Side-chain swaps in a nanobody against phosphoribosylglycinamide formyltransferase 1

The starting design is a 123-residue nanobody modelled against bacterial phosphoribosylglycinamide formyltransferase 1, where it sits over the target's last helix, its C-terminal tail and nearby loops. All structures and outcomes here are computed predictions, untested by experiment.

Target sequence: MVLKKPFNICVFSSGGGGNFQSLLDHQPSIGYSITQLICDRECGAVERANRHAVPVAVVTRGEDDQDSFFERIERHIPQDSDLLVLAGFMPILPKAFCSRWSGMIINTHPSLLPKYGGKGMYGVRVQEAVLANSETRAGCTVHFVTEVIDGGAIILQSSIEVRPHESAWDLGGRVFLEENKLLPQAIKKLMDTMPVK

Starting nanobody: QVQLQESGGGLVQAGGSLRLSCTTSGRTVDIWSVSWFRQAPGEEREFVGAIRLSSGKTYYADSVKGRFTISRDNAKNTFYLQMNSLKTEDTAVYYCAAVVLRGGRPDGLEEYWGQGTQVTVSS

A model of the two together, with the target as the first chain:
Amino acid sequence: MVLKKPFNICVFSSGGGGNFQSLLDHQPSIGYSITQLICDRECGAVERANRHAVPVAVVTRGEDDQDSFFERIERHIPQDSDLLVLAGFMPILPKAFCSRWSGMIINTHPSLLPKYGGKGMYGVRVQEAVLANSETRAGCTVHFVTEVIDGGAIILQSSIEVRPHESAWDLGGRVFLEENKLLPQAIKKLMDTMPVK
Amino acid sequence: QVQLQESGGGLVQAGGSLRLSCTTSGRTVDIWSVSWFRQAPGEEREFVGAIRLSSGKTYYADSVKGRFTISRDNAKNTFYLQMNSLKTEDTAVYYCAAVVLRGGRPDGLEEYWGQGTQVTVSS
């Protein structure tokens, strides 16, 4: 007998929770279940979780070293989690945590990886680099997280055209909308990932 | 590079059981999932079931739920498809496939396929 299981995701956030809100909005249509939000600080995502009756844990770093901090975080991850989703989560995951959860952690990055990834490439800085290099395409990537920053296997990408005269902030806003669409679709792909074609 | 080899196919009477094996070799540490597919003559390839290596969770097509079970033997790099209560419509060539994670490049989910093994269920 095969037990029926929902596809459970545990979401990590540090900020306003726009990506988290997109995951909430797509939950009914795609069919995953958000079982936990974990935040490293009080932030807008916490209020979104409360509004939607999603369990939330706020785990602040305090004086802990990185490994101790993530051991405390780990206690809040539901045991039946299928996927850990980084949705604007600022803390860098330590090597030991990445190893323990290998193949289960995904992230979204506001560039067409491998371009404009790595240390220091976050927020509007990514789009500033895209524009400084006169790129004609921008976009976002959902990828598996490993100990190598932004170096894990790519699940999905979405590309958009850079407009003439576009500021980094305007481009960043358009890329963020693409991230909101892409992240739930990447989860759907992993839910449906059977080796087909 | 990952290589897969199926074995254990054959002829079995309806209602019977058969166990298929999928032995993996090469750079197997990056395998994310192993799946079974089948293809009957004149039909398209059909998903049967899968196992995700990170969690050990299994997934099955509705047509085989409750009859087929996927398991693994980590010591032998081998995955099994236990097929019970076989029906004539289960007659097909069975394939195993692996999804392998490749970092640092677009389309980082690579597929590798075995050559297939025939299962024939007689009435």

Numbering runs sequentially along each chain. In the binder's CDR1, W32 lies against target G103, F144, L190 and T193 and hydrogen-bonds to that glycine's backbone. In CDR2, K57 forms a salt bridge with target D82, while A50 and Y59 meet target M194. Framework and CDR3 residues surround target P195, and CDR3 makes backbone hydrogen bonds with target G151 and I154.

Q: Is predicted binding preserved in the W32F+V99L+R102M variant?

A: No, it is greatly reduced. Beforehand, binder W32 fills its largely nonpolar site, V99 rests on target T193 and P195, and R102 grazes target A153 and I154. The variant cannot be placed reliably, and no single swap can be blamed. The starting design remains the current lead.

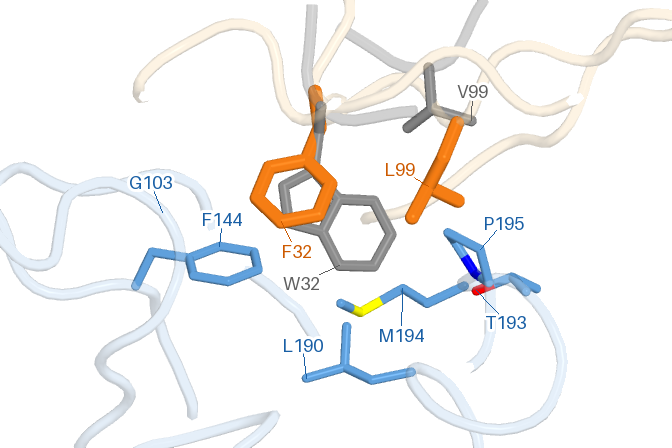
W32F and V99L near target F144, L190, T193 and P195, with old side chains gray, new ones orange and target residues blue. These views use one predicted model apiece and draw its polar contacts as dashes; the text counts only contacts that most of the models share.

Q: Would W32R tighten or loosen the modelled grip on the target?

A: Loosen it sharply, leaving no dependable pose. A flexible, charged arginine probably cannot replace a broad aromatic ring against target F144 and L190.

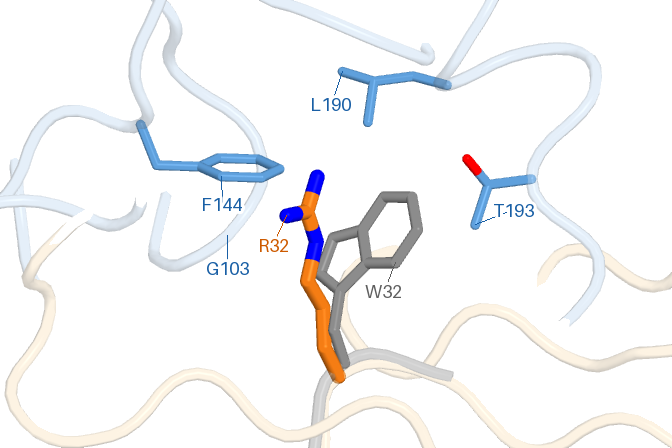
W32R laid onto the earlier pose, beside target G103, F144, L190 and T193.

Q: Is the G108D variant predicted to be a poorer binder than the current lead?

A: Yes, a poorer binder. Binder G108 makes a backbone-to-backbone hydrogen bond with target I154, whereas the variant's placement is uncertain. Such a close approach may leave little room for a side chain.

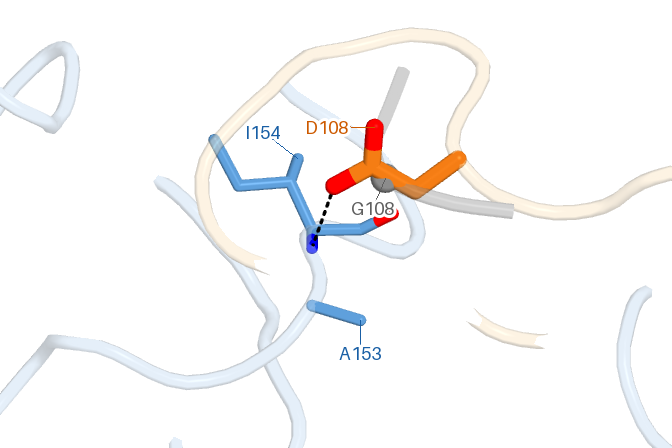
G108D beside target A153 and I154.

Q: If we make G103R in the binder, do we lose predicted affinity?

A: No, we gain it, and this variant becomes the current lead. The CDR3 glycine skims target G151, G152 and A153. Arginine adds only a light touch on target T146, while binder V99 loses its contact with target P195, so the contacts do not explain the gain.

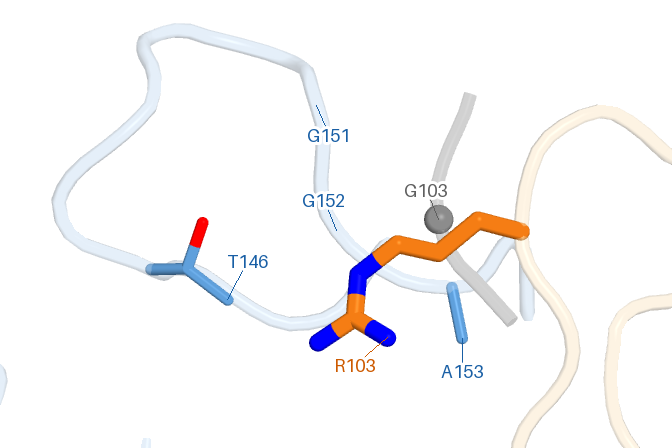
Binder G103R near target T146, G151, G152 and A153.

Q: Is modelled binding preserved with S33A+S35A+R103P?

A: Preserved and improved, so all three swaps carry forward. Binder A33 settles against target M194, which serine only brushed, while position 35 gives up its faint contacts. Binder P103 still skims target G151 to A153, and the backbone of binder T58 gains a hydrogen bond to target K5. Alanine may suit the nonpolar methionine and proline may steady CDR3, but this variant cannot separate their effects.

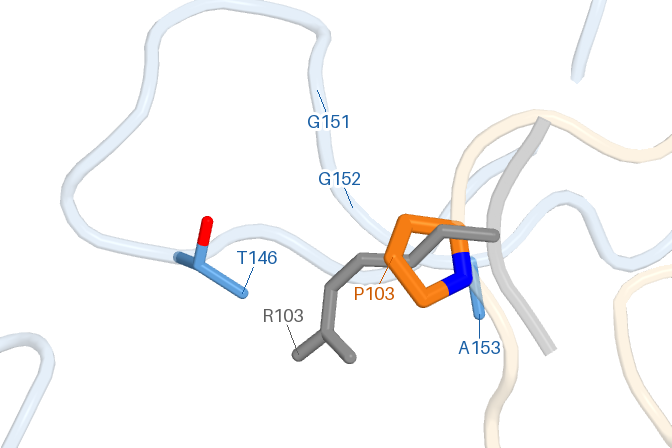
R103P near target T146, G151, G152 and A153.

Q: Would P103G tighten or loosen the predicted grip?

A: Loosen it greatly. Proline hardly touches target G151 to A153, yet restoring glycine leaves no reliable pose. This suggests that proline contributes by restricting the shape of the binder's loop.

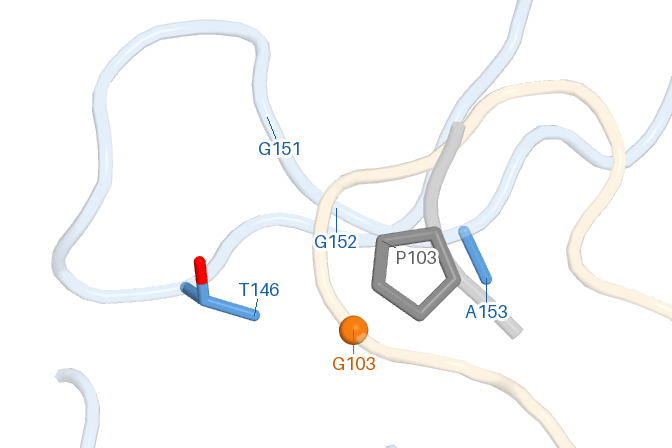
P103G laid onto the earlier pose, near target T146 and G151 to A153.

Q: Is the L109D variant expected to bind more poorly than the current lead?

A: Yes, far more poorly. Leucine in CDR3 lies against target helix residues K189 and L190, and with aspartate the complex has no convincing arrangement. Despite the lysine's positive charge, this spot seems to need nonpolar contact.

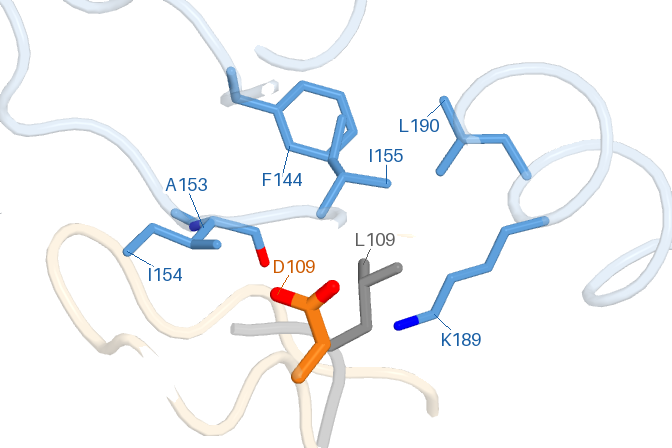
L109D laid onto the earlier pose, with target F144, I154, K189 and L190.

Q: If we make P103E, do we lose computed affinity?

A: Yes, it falls steeply. Proline's light contact with target G151 to A153 gives way to an uncertain pose. Since uncharged glycine also fares badly, lost rigidity is a simpler explanation than charge alone.

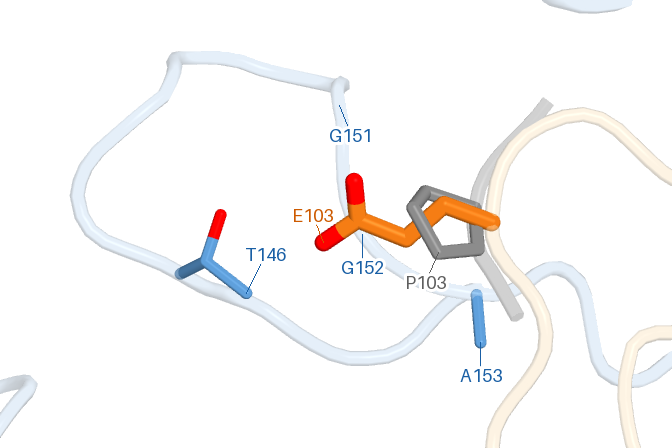
P103E near target T146, G151, G152 and A153.

Q: Is predicted binding preserved in the W32H+A33V+R105M variant?

A: No, it is much reduced, and the new contacts cannot be read with confidence. Histidine offers target F144 and L190 less surface than tryptophan, valine may crowd target M194, and methionine replaces an arginine that just reaches target I154. Any of these could contribute.

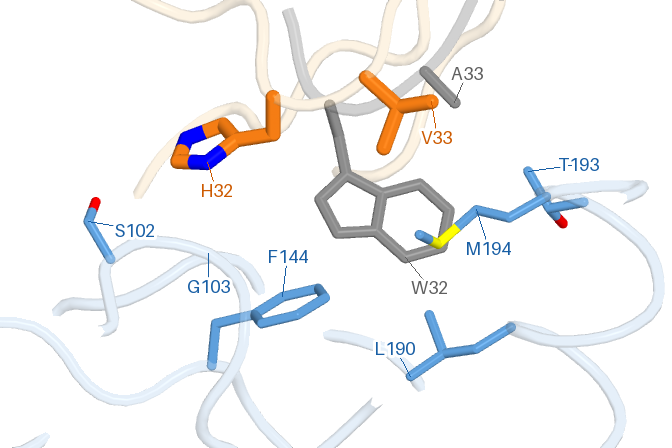
W32H and A33V among target G103, F144, L190, T193 and M194.

Q: Would V29S tighten or loosen the modelled grip?

A: Neither, likely. This CDR1 position makes no lasting target contact as valine or serine. Binder R52 gains a hydrogen bond to the backbone of target M191 without evident benefit, and the swap is not kept.

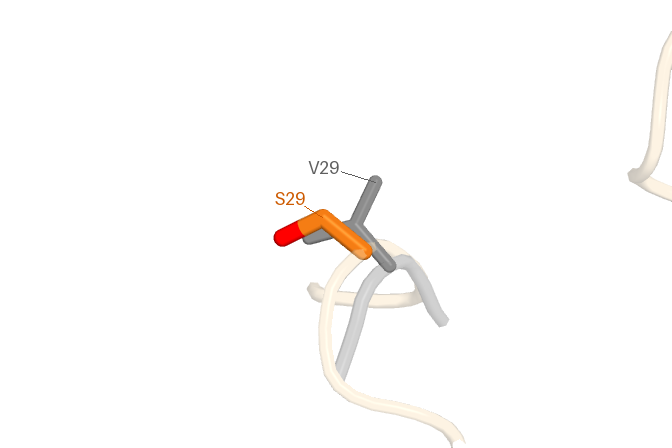
V29S, with no target residue close enough to draw.

Q: Is the I51M variant a poorer predicted binder than the current lead?

A: No, it is a better one, and it becomes the current lead. Isoleucine in CDR2 has no steady target contact, and methionine only brushes target M194. Elsewhere, binder D30 gains a hydrogen bond to target S102, binder W32 trades target G103 for F7 and L83, and binder F47 leaves target P195. The benefit may be indirect, through a more hydrophobic seat for the tryptophan.

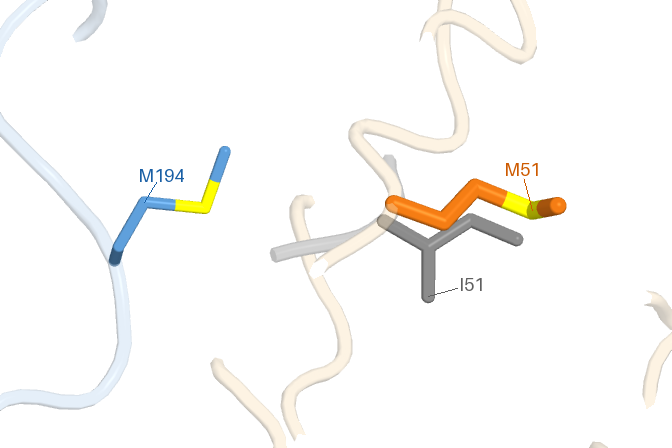
I51M beside target M194.

Q: If we make S55K, do we lose predicted affinity?

A: Yes, it falls. The CDR2 serine touches and hydrogen-bonds to target D82. Lysine instead bonds to the backbone of target R100 and lies along target W101 and M104. Binder D30 loses its bond, and W32 returns from target F7 and L83 to G103. A short hydroxyl side chain appears to fit beside the aspartate better than a long positive one.

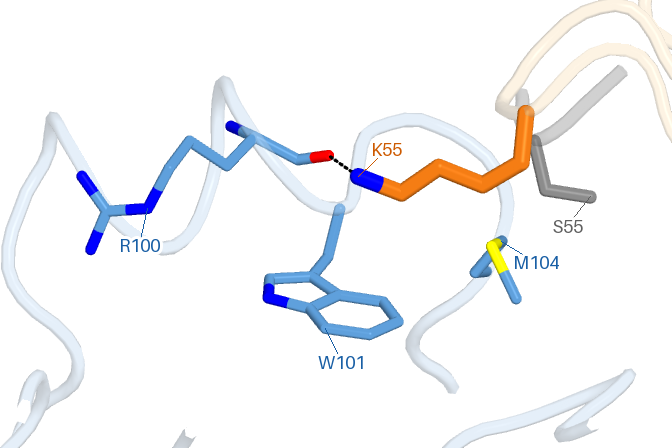
S55K with the old binder laid onto the new pose, near target R100, W101 and M104.

Q: Is computed binding preserved in the P103S variant?

A: No, it is greatly reduced. Serine sits closer to target G152 than proline does, and binder R52 gains a bond to the backbone of target D82. However, binder W32 loses target F7 and its hydrogen bond to L190, and binder F47 loses target M1. Again, proline's constraint seems to matter more than local contact.

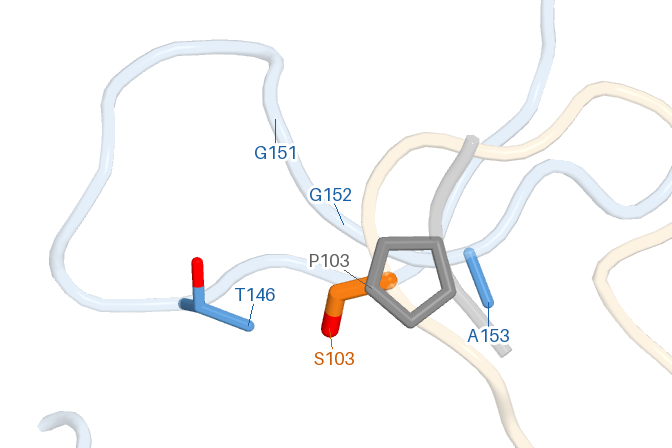
P103S near target T146, G151, G152 and A153.

Q: Would V99T tighten or loosen the expected grip?

A: Loosen it a great deal. Binder V99 nestles against target T193, M194 and P195, whereas threonine keeps only T193. Binder Y59 gains a hydrogen bond to target D82, but D30 loses its bond and W32 slips from target F7 and L83 back to G103. The two side chains are similar in size, so polarity is the likely problem.

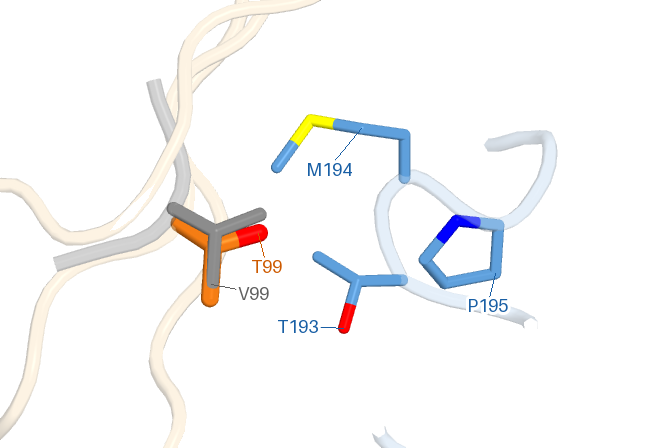
V99T beside target T193, M194 and P195.

Q: Is the G108A variant predicted to bind more poorly than the current lead?

A: Yes, much more poorly. Glycine pairs with the backbone of target I154, while alanine yields no trustworthy pose. Together with G108D, this suggests that the available space or backbone geometry requires glycine.

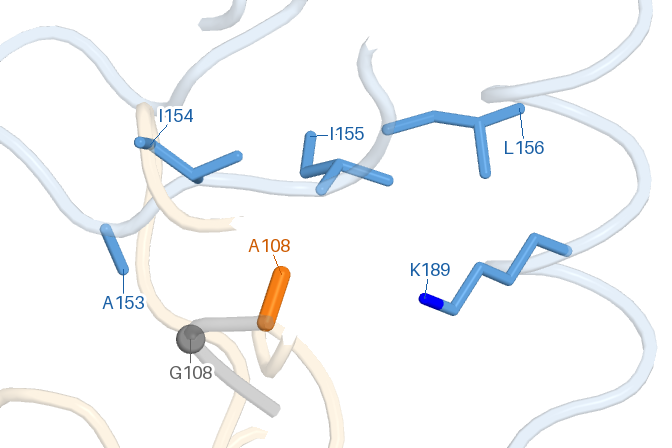
G108A laid onto the earlier pose, near target A153 to L156 and K189.

Q: If we make R52M+P103D+R105K, do we lose modelled affinity?

A: Yes, it drops heavily, and the pose shifts. Binder M52 keeps target M194 but loses arginine's contact with target F7 and its bond to the M191 backbone. Binder D103 and K105 stay as peripheral as their predecessors, while D30 loses its bond and W32 leaves target F7 and L83. Replacing proline is costly by itself in other variants, so R52M cannot be singled out.

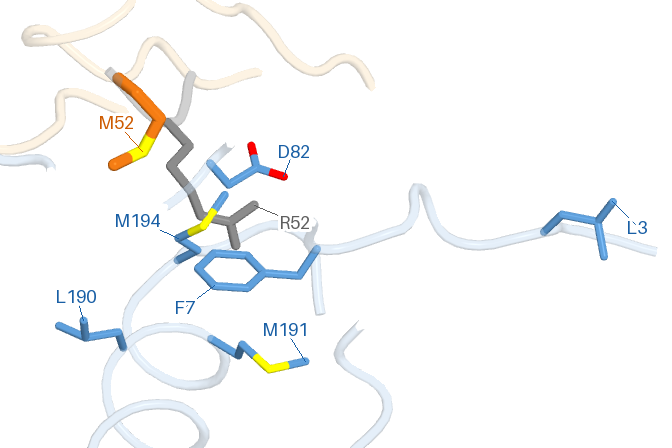
R52M among target F7, D82, M191 and M194.

The best design overall carries S33A+S35A+I51M+G103P relative to the start and is predicted to bind far better, with a confidently modelled interface.

Final nanobody: QVQLQESGGGLVQAGGSLRLSCTTSGRTVDIWAVAWFRQAPGEEREFVGAMRLSSGKTYYADSVKGRFTISRDNAKNTFYLQMNSLKTEDTAVYYCAAVVLRPGRPDGLEEYWGQGTQVTVSS

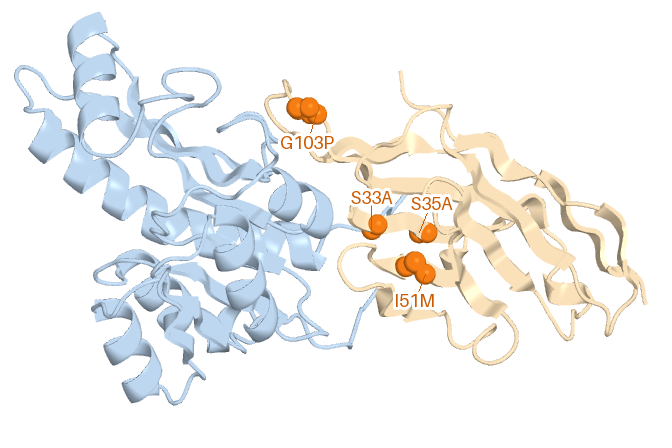
The final complex, with the target pale blue, the binder pale orange and side chains that differ from the start as orange spheres.

Against this target, the predictions favor a nonpolar core: tryptophan at binder position 32 against target F7, L83, F144 and L190, valine at 99 against target T193 to P195, and leucine at 109 against target K189 and L190. Near target M194 they favor methionine at 51 and possibly alanine at 33, which is never tested alone. Around this core, binder S55 and K57 engage target D82, while binder D30 and R52 add hydrogen bonds, though only S55 among these is varied by itself.

In CDR3, the predictions favor proline at 103 and glycine at 108, apparently for loop shape and close backbone pairing. They disfavor replacing either one, putting charged or polar side chains into the core, or placing a long lysine at 55.